Biochemist: A lone tryptophan sits in a loop of this largely helical site on our target, a bacterial NAD(P)H dehydrogenase.

The target sequence is: MKTTVIYAHPWDGSYNRAILDKTIEKLKMRNKLYQIIDLNKDNFNPALSKKDLSLFSRGETTDEKVHKYQRMLDESDEIVFIFPIWWFDTPAILKGFIDKVMLKGFAYHEKEASLEGLLTHIKNTIVITTSEVPTSFISNSIGETFINLTLKSIGLKNIEWLNCEFTTSSEDSHRLAFLDKVGATLHAAQ

The starting minibinder is: MRRVLALLTREELIELLRSGLIKSARPGDREITLEDARRLEEPRYVEITFETEEDAEEFARRKRAV

Predicted complex (target, then binder):
Amino acid sequence: MKTTVIYAHPWDGSYNRAILDKTIEKLKMRNKLYQIIDLNKDNFNPALSKKDLSLFSRGETTDEKVHKYQRMLDESDEIVFIFPIWWFDTPAILKGFIDKVMLKGFAYHEKEASLEGLLTHIKNTIVITTSEVPTSFISNSIGETFINLTLKSIGLKNIEWLNCEFTTSSEDSHRLAFLDKVGATLHAAQ
Amino acid sequence: MRRVLALLTREELIELLRSGLIKSARPGDREITLEDARRLEEPRYVEITFETEEDAEEFARRKRAV
Repeated sequence: MKTTVIYAHPWDGSYNRAILDKTIEKLKMRNKLYQIIDLNKDNFNPALSKKDLSLFSRGETTDEKVHKYQRMLDESDEIVFIFPIWWFDTPAILKGFIDKVMLKGFAYHEKEASLEGLLTHIKNTIVITTSEVPTSFISNSIGETFINLTLKSIGLKNIEWLNCEFTTSSEDSHRLAFLDKVGATLHAAQ
Repeated sequence: MRRVLALLTREELIELLRSGLIKSARPGDREITLEDARRLEEPRYVEITFETEEDAEEFARRKRAV
């Protein structure tokens, strides 16, 4: 099974791209296949349409990019998310990935008053973020809502979160040290 | 320390690769060649390993001064 990297930054000059580059470097050192979902490069449309909603209760979609991403996740036992914190939260394109891909019958089943997560074959998840604010400012939106509610509800387990705070206002050595932390985390997870 | 992370333009990266001062430069999955650098369309973070700690410190100092 493969590692899938879900990458949500539109600019190759960003520090998020540096994190992606380090991640790829470390994944290539493994004897394991990996693949990349680059949402911006794919021109992924993040908005649920009227048509999408008409199919939603049946867990269906006509968006072929959603079908492709679902097949990629079916092949995966590890996910690495890489994204910037914009307005204290996930970027819109990543939220749209969640909204459109994590459909009933693929990512969850309804069980009375709760959800049963289906992506239980994904044994390990690493969430890597960058922010201009301290990590404490995003503990609710990322730590609780994105990780403890959304990702756990679809069956993901063993979730580790790394955040680089003060990404652009810090010294170059701070960003280099965070890349080393990313590399060490990926090494430990193999 | 011989390692520096810096945001470099195409021209800066080419100059660095031609300088004789570096052991390697990476973004991503392999070392950057001059051919790779010439294809760069926008600035990119590069992890640079210098031959000496002194050259790394001088480079970092010059980068901050701008």

Structural biologist: Every structure and every shift in binding here is computed, not measured. Each round makes replacements in the working design, the best binder so far.

Biochemist: Binder R44 forms a salt bridge with target D21 near target R17, while binder R26 has no steady contact. What's R26S/R44E likely to do to binding?

Structural biologist: Likely diminish it greatly. No reliable bound arrangement emerges. Glutamate may repel target D21, though the two replacements can't be separated.

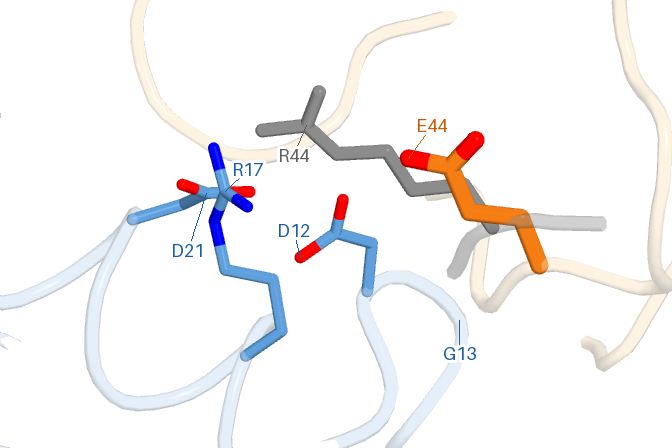
R44E, with the old side chain gray, the new one orange, and target D12, G13, R17 and D21 blue. In every panel, a dashed line is a polar contact in that particular model; the text follows the consensus of the predictions, so the two can differ.

Biochemist: Binder L5 nestles against target Y15, R175, L176 and L179. Binder Y45 meets target S14, Y15 and A18 and hydrogen-bonds to R175. How's binding affected by L5K/Y45F?

Structural biologist: Very negatively, in the prediction, and the binder's placement becomes uncertain. Lysine probably puts charge into a greasy patch, while phenylalanine lacks tyrosine's hydrogen-bonding hydroxyl.

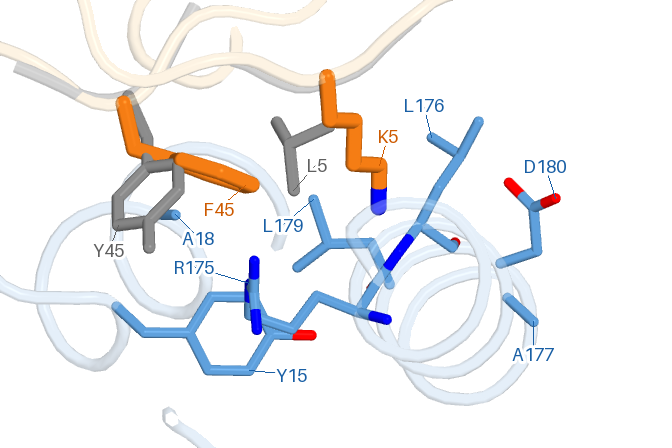
L5K/Y45F laid onto the earlier pose, with target Y15, A18, R175, L176 and L179.

Biochemist: Binder R3 touches target L176 and pairs with D180; binder D29 pairs with target K28. Could you help me understand the effect of R3Y/D29H on recognition?

Structural biologist: Predicted recognition suffers badly, leaving no dependable complex. Giving up both salt bridges is a plausible cause.

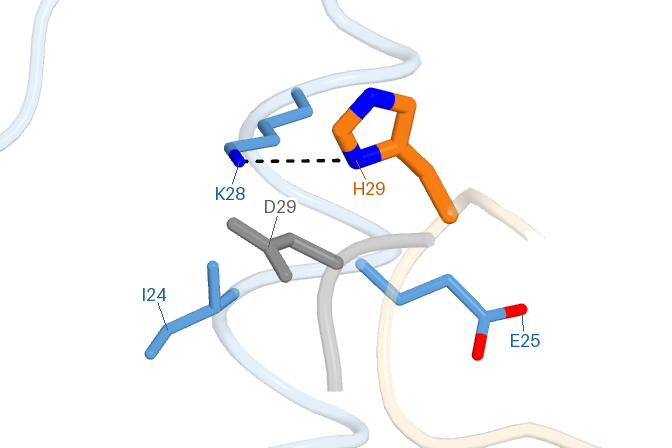
D29H beside target I24, E25 and K28.

Biochemist: Binder P27 grazes target D21. Binder E47 touches target L176 and pairs with K22, but lies near the acidic E25 and D180. What's P27I/E47I likely to do to binding?

Structural biologist: Likely enhance it, so this becomes the working design. Binder I27 rests against target D21, and binder I47 keeps the L176 contact. Elsewhere, binder D29 reaches target E25, and binder R44 meets target D12, hydrogen-bonding to its backbone. Closer packing and less repulsion may outweigh the lost salt bridge.

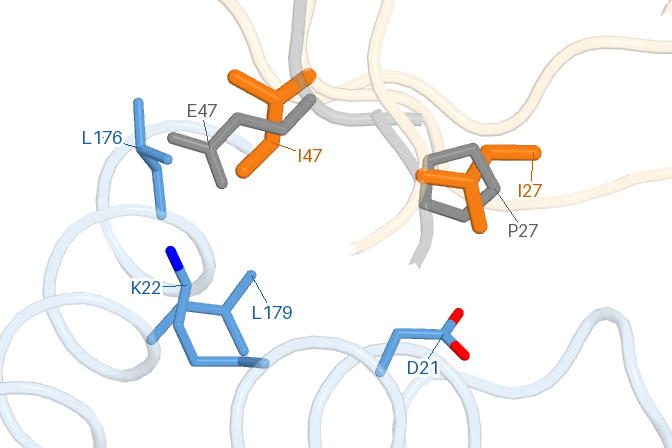
P27I/E47I with target D21, K22, L176 and L179.

Biochemist: Binder R44 now engages target D12, R17 and D21, and binder Y45 still hydrogen-bonds to target R175. How's binding affected by R44L/Y45F?

Structural biologist: The prediction is strongly negative, with no trustworthy placement. Neither new side chain can make those polar bonds, which may be why.

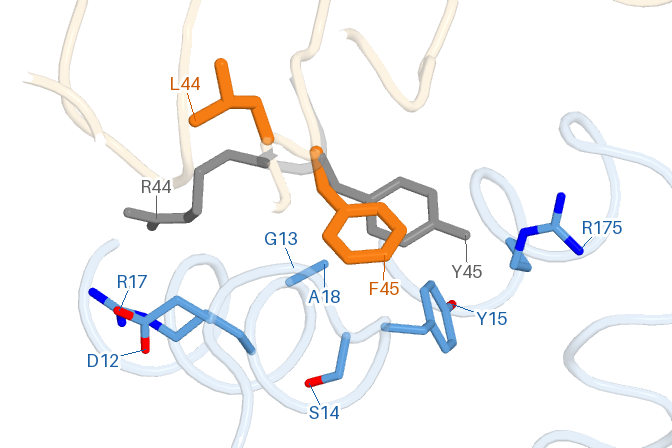
R44L/Y45F laid onto the earlier pose, with target D12, Y15, R17 and R175.

Biochemist: Binder E42 hydrogen-bonds to the target's tryptophan, W11, and touches target D12, as binder R44 does. I wonder how E42D/R44V affects recognition.

Structural biologist: Modelled recognition suffers. Binder D42 loses the hydrogen bond but stays near target D12's like charge, and binder V44 has no steady partner, although binder P43 now meets W11. Both new side chains seem too short.

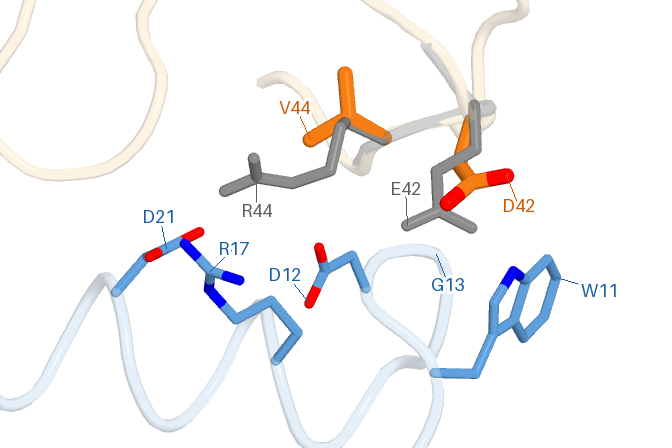
E42D/R44V with target W11, D12, R17 and D21.

Biochemist: Binder G28 brushes target D21 and E25, while binder D29 lies against target E25 and K28. What's G28L/D29E likely to do to binding?

Structural biologist: Likely diminish it sharply. There's no credible complex to inspect, but the charge is unchanged, so added bulk or lost glycine flexibility may upset this loop.

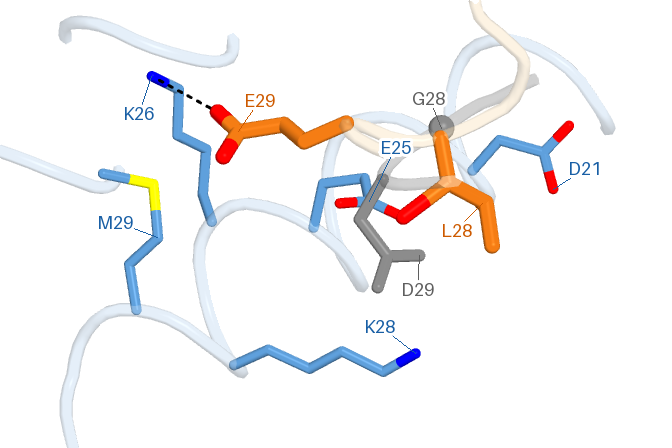
G28L/D29E with target D21, E25 and K28.

Biochemist: Binder R3 and I47 both lean on target L176, and the arginine pairs with target D180. How's binding affected by R3M/I47T?

Structural biologist: Very negatively, as computed. Both new residues only skim L176, and the D180 bridge goes. Binder D29 swaps target K28 for K22 and K26, and binder R44 loses its bond to target D12. Looser packing may let the interface shift.

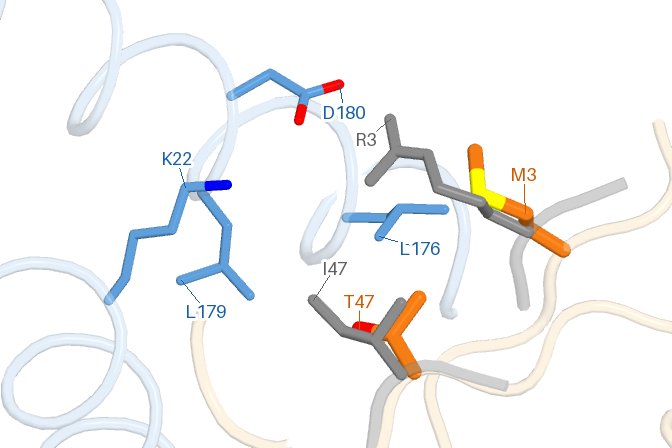
R3M/I47T with target K22, L176, L179 and D180.

Biochemist: With binder R3 still at target L176 and D180, and binder G28 grazing target D21 and E25, what does R3L/G28S mean for recognition?

Structural biologist: It is predicted to suffer greatly. Binder S28 meets target D21, but binder L3 hardly reaches L176, binder I47 leaves it, and binder D29 stops packing against target K28. Hydrophobicity alone seems a poor substitute for arginine's reach and charge.

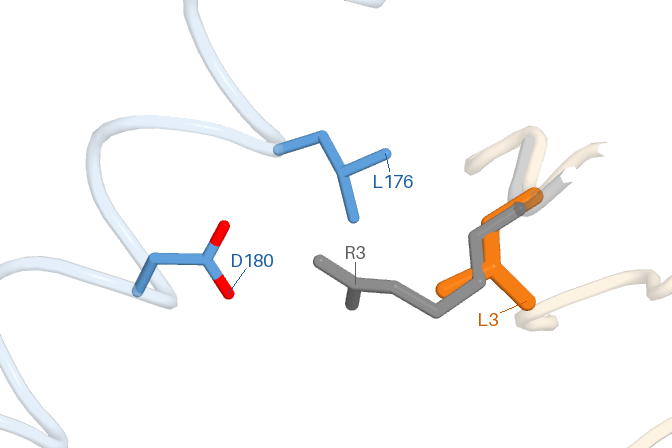
R3L beside target L176 and D180.

Biochemist: Binder L5 sits against target R175, L176 and L179, and binder R44 pairs with target D21. What's L5F/R44Y likely to do to binding?

Structural biologist: Likely diminish it severely, with no convincing fit. Phenylalanine may crowd leucine's space, and tyrosine can't supply the salt bridge.

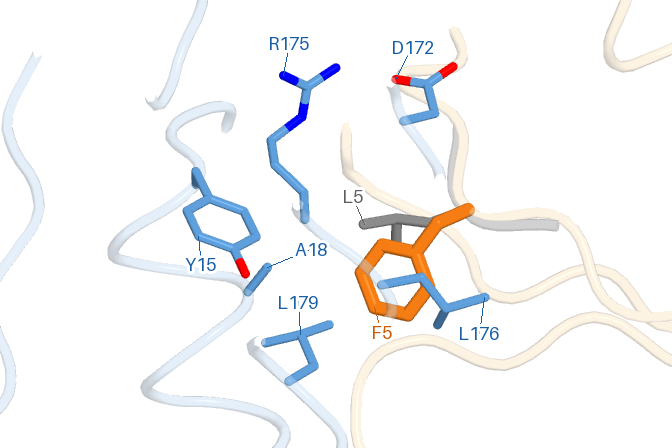
L5F laid onto the earlier pose, with target Y15, R175, L176 and L179.

Biochemist: Binder L16, in the first helix, and L21, in a loop, have no steady target contacts. How's binding affected by L16V/L21K?

Structural biologist: Positively, in the prediction, and both replacements join the working design. Neither new residue engages the target steadily, so their contacts don't explain the gain.

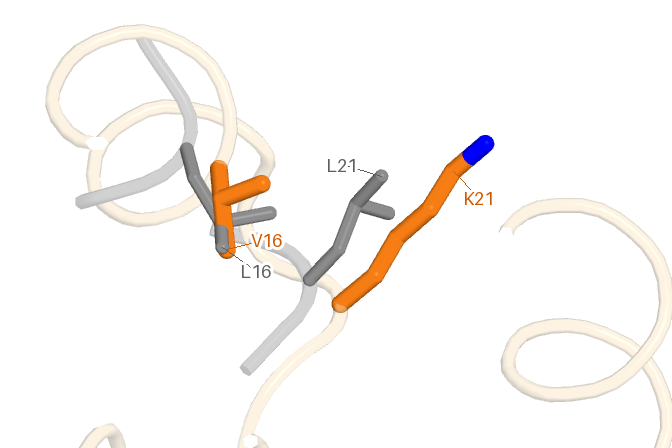
L16V/L21K, with no target residue close enough to draw.

Biochemist: Binder K21 has no steady partner, while binder I27 touches target D21. Can you help me understand how reverting them, K21L/I27P, affects recognition?

Structural biologist: Computed recognition suffers heavily. Proline still meets D21, but binder D29 leaves target E25, and target D12 loses its packing with binder E42 and its hydrogen bond from binder R44. These loop positions may influence how the whole binder sits.

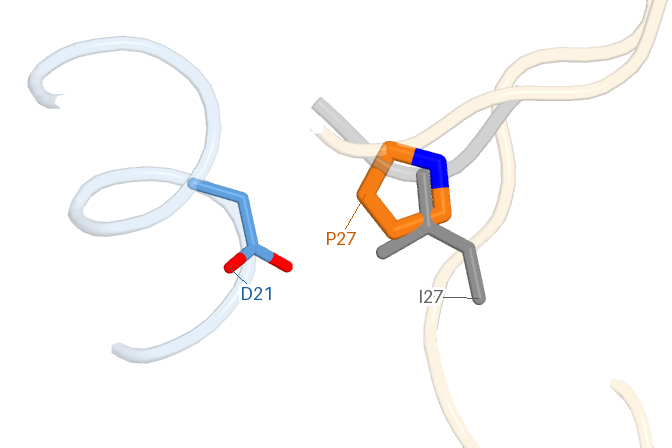
I27P beside target D21.

Biochemist: On the first strand, binder L5 contacts target Y15, R175, L176 and L179, and binder L7 covers target G13. What's L5A/L7H likely to do to binding?

Structural biologist: Likely diminish it greatly, leaving the docking unresolved. Alanine probably underfills leucine's space, though histidine may contribute.

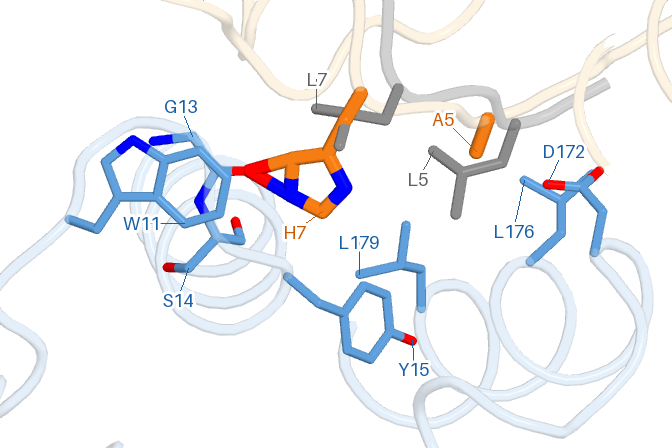
L5A/L7H with target G13, Y15, L176 and L179.

Biochemist: Binder R39, in the second helix, and E51, in a loop, lack lasting target contacts. How's binding affected by R39K/E51K?

Structural biologist: It isn't, really, in the prediction, so the working design stands. Neither lysine finds a target partner, which probably explains it.

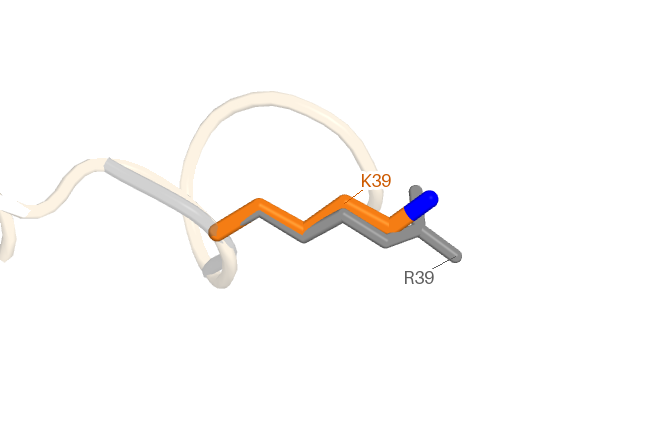
R39K, with no target residue close enough to draw.

Biochemist: Binder L7 rests on target G13, while binder L34, in the second helix, has no steady contact. I wonder what L7N/L34P does to recognition.

Structural biologist: Predicted recognition looks essentially the same, and the pair isn't kept. Binder N7 hydrogen-bonds to the backbone of target G13, perhaps compensating for leucine's packing.

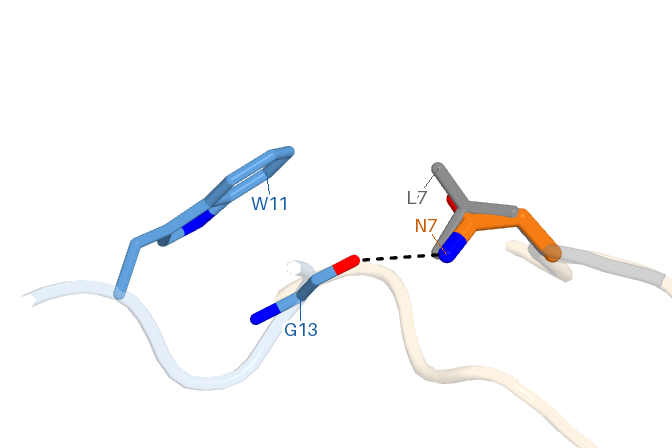
L7N beside target W11 and G13.

Biochemist: Binder G28 skims target D21 and E25, and binder R44 engages target D12, R17 and D21. What's G28N/R44A likely to do to binding?

Structural biologist: Likely diminish it drastically, with no reliable placement. Alanine can't span arginine's contacts, and replacing glycine may add strain.

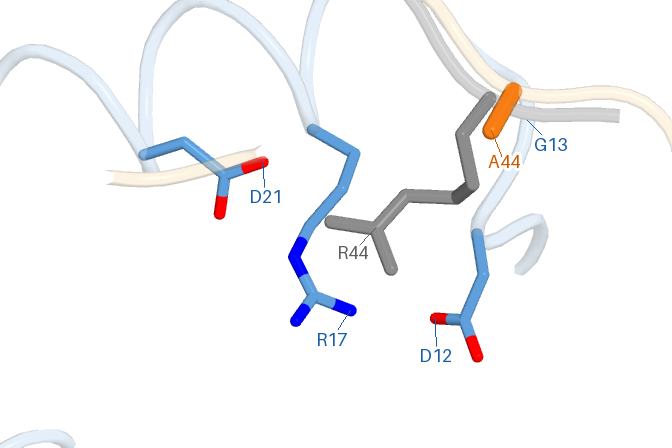
R44A with target D12, G13, R17 and D21.

Biochemist: Binder R64, in the third helix, pairs with target E171; binder R38 has no steady partner. How's binding affected by R38E/R64K?

Structural biologist: Hardly at all, as modelled, so neither is carried forward. Binder K64 keeps the salt bridge, suggesting either positive side chain serves, and binder E38 stays unengaged.

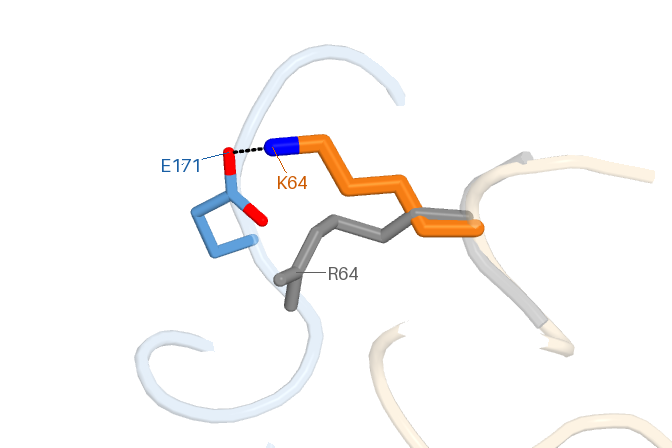
R64K beside target E171.

Biochemist: Binder L5 lies among target Y15, R175, L176 and L179, with binder G28 just reaching target D21 and E25. Could you explain the effect of L5Y/G28K on recognition?

Structural biologist: Recognition is expected to suffer badly, and no dependable complex appears. Either larger side chain may be too bulky for its place.

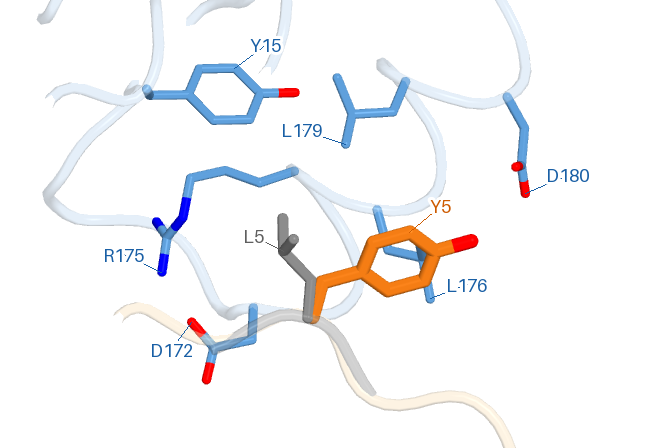
L5Y laid onto the earlier pose, with target Y15, R175, L176 and L179.

Biochemist: Which design comes out best overall?

Structural biologist: The one carrying L16V/L21K/P27I/E47I, predicted to bind far better than the start, with a confidently modelled interface.

Its sequence is: MRRVLALLTREELIEVLRSGKIKSARIGDREITLEDARRLEEPRYVIITFETEEDAEEFARRKRAV

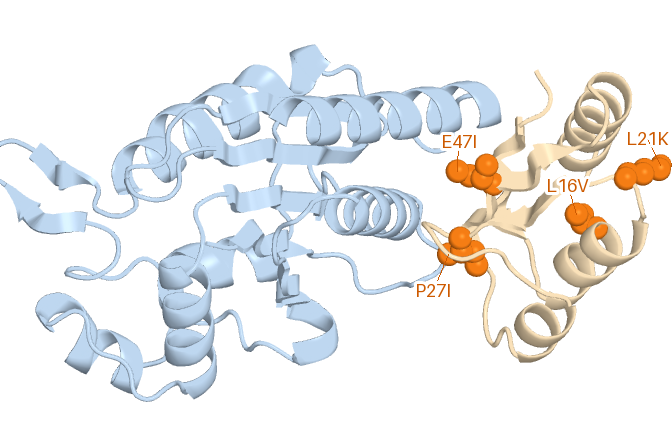
The final complex, with the target pale blue, the binder pale orange and side chains that differ from the start as orange spheres.

Biochemist: So what does this target want from a binder?

Structural biologist: Replacements come in pairs, so individual roles are inferences. The predictions favor medium-sized aliphatic side chains around target L176: binder L5, which also meets target Y15, R175 and L179, and binder I47. Binder Y45 adds a ring against target S14, Y15 and A18.

Around that packing, they favor complementary charges: binder R3 with target D180, binder R44 with target D21, binder D29 with target K28, and arginine or lysine at binder position 64 with target E171. At the target's tryptophan loop, they favor binder E42 and R44, long enough to hydrogen-bond to W11 and the D12 backbone, while binder position 7 accepts leucine or asparagine.

They also favor keeping binder I27 and G28 beside target D21, and the V16 and K21 pair despite its lack of steady contacts. They argue against charging, shrinking or enlarging binder L5, adding bulk at binder G28, or giving up the arginines at binder positions 3 and 44.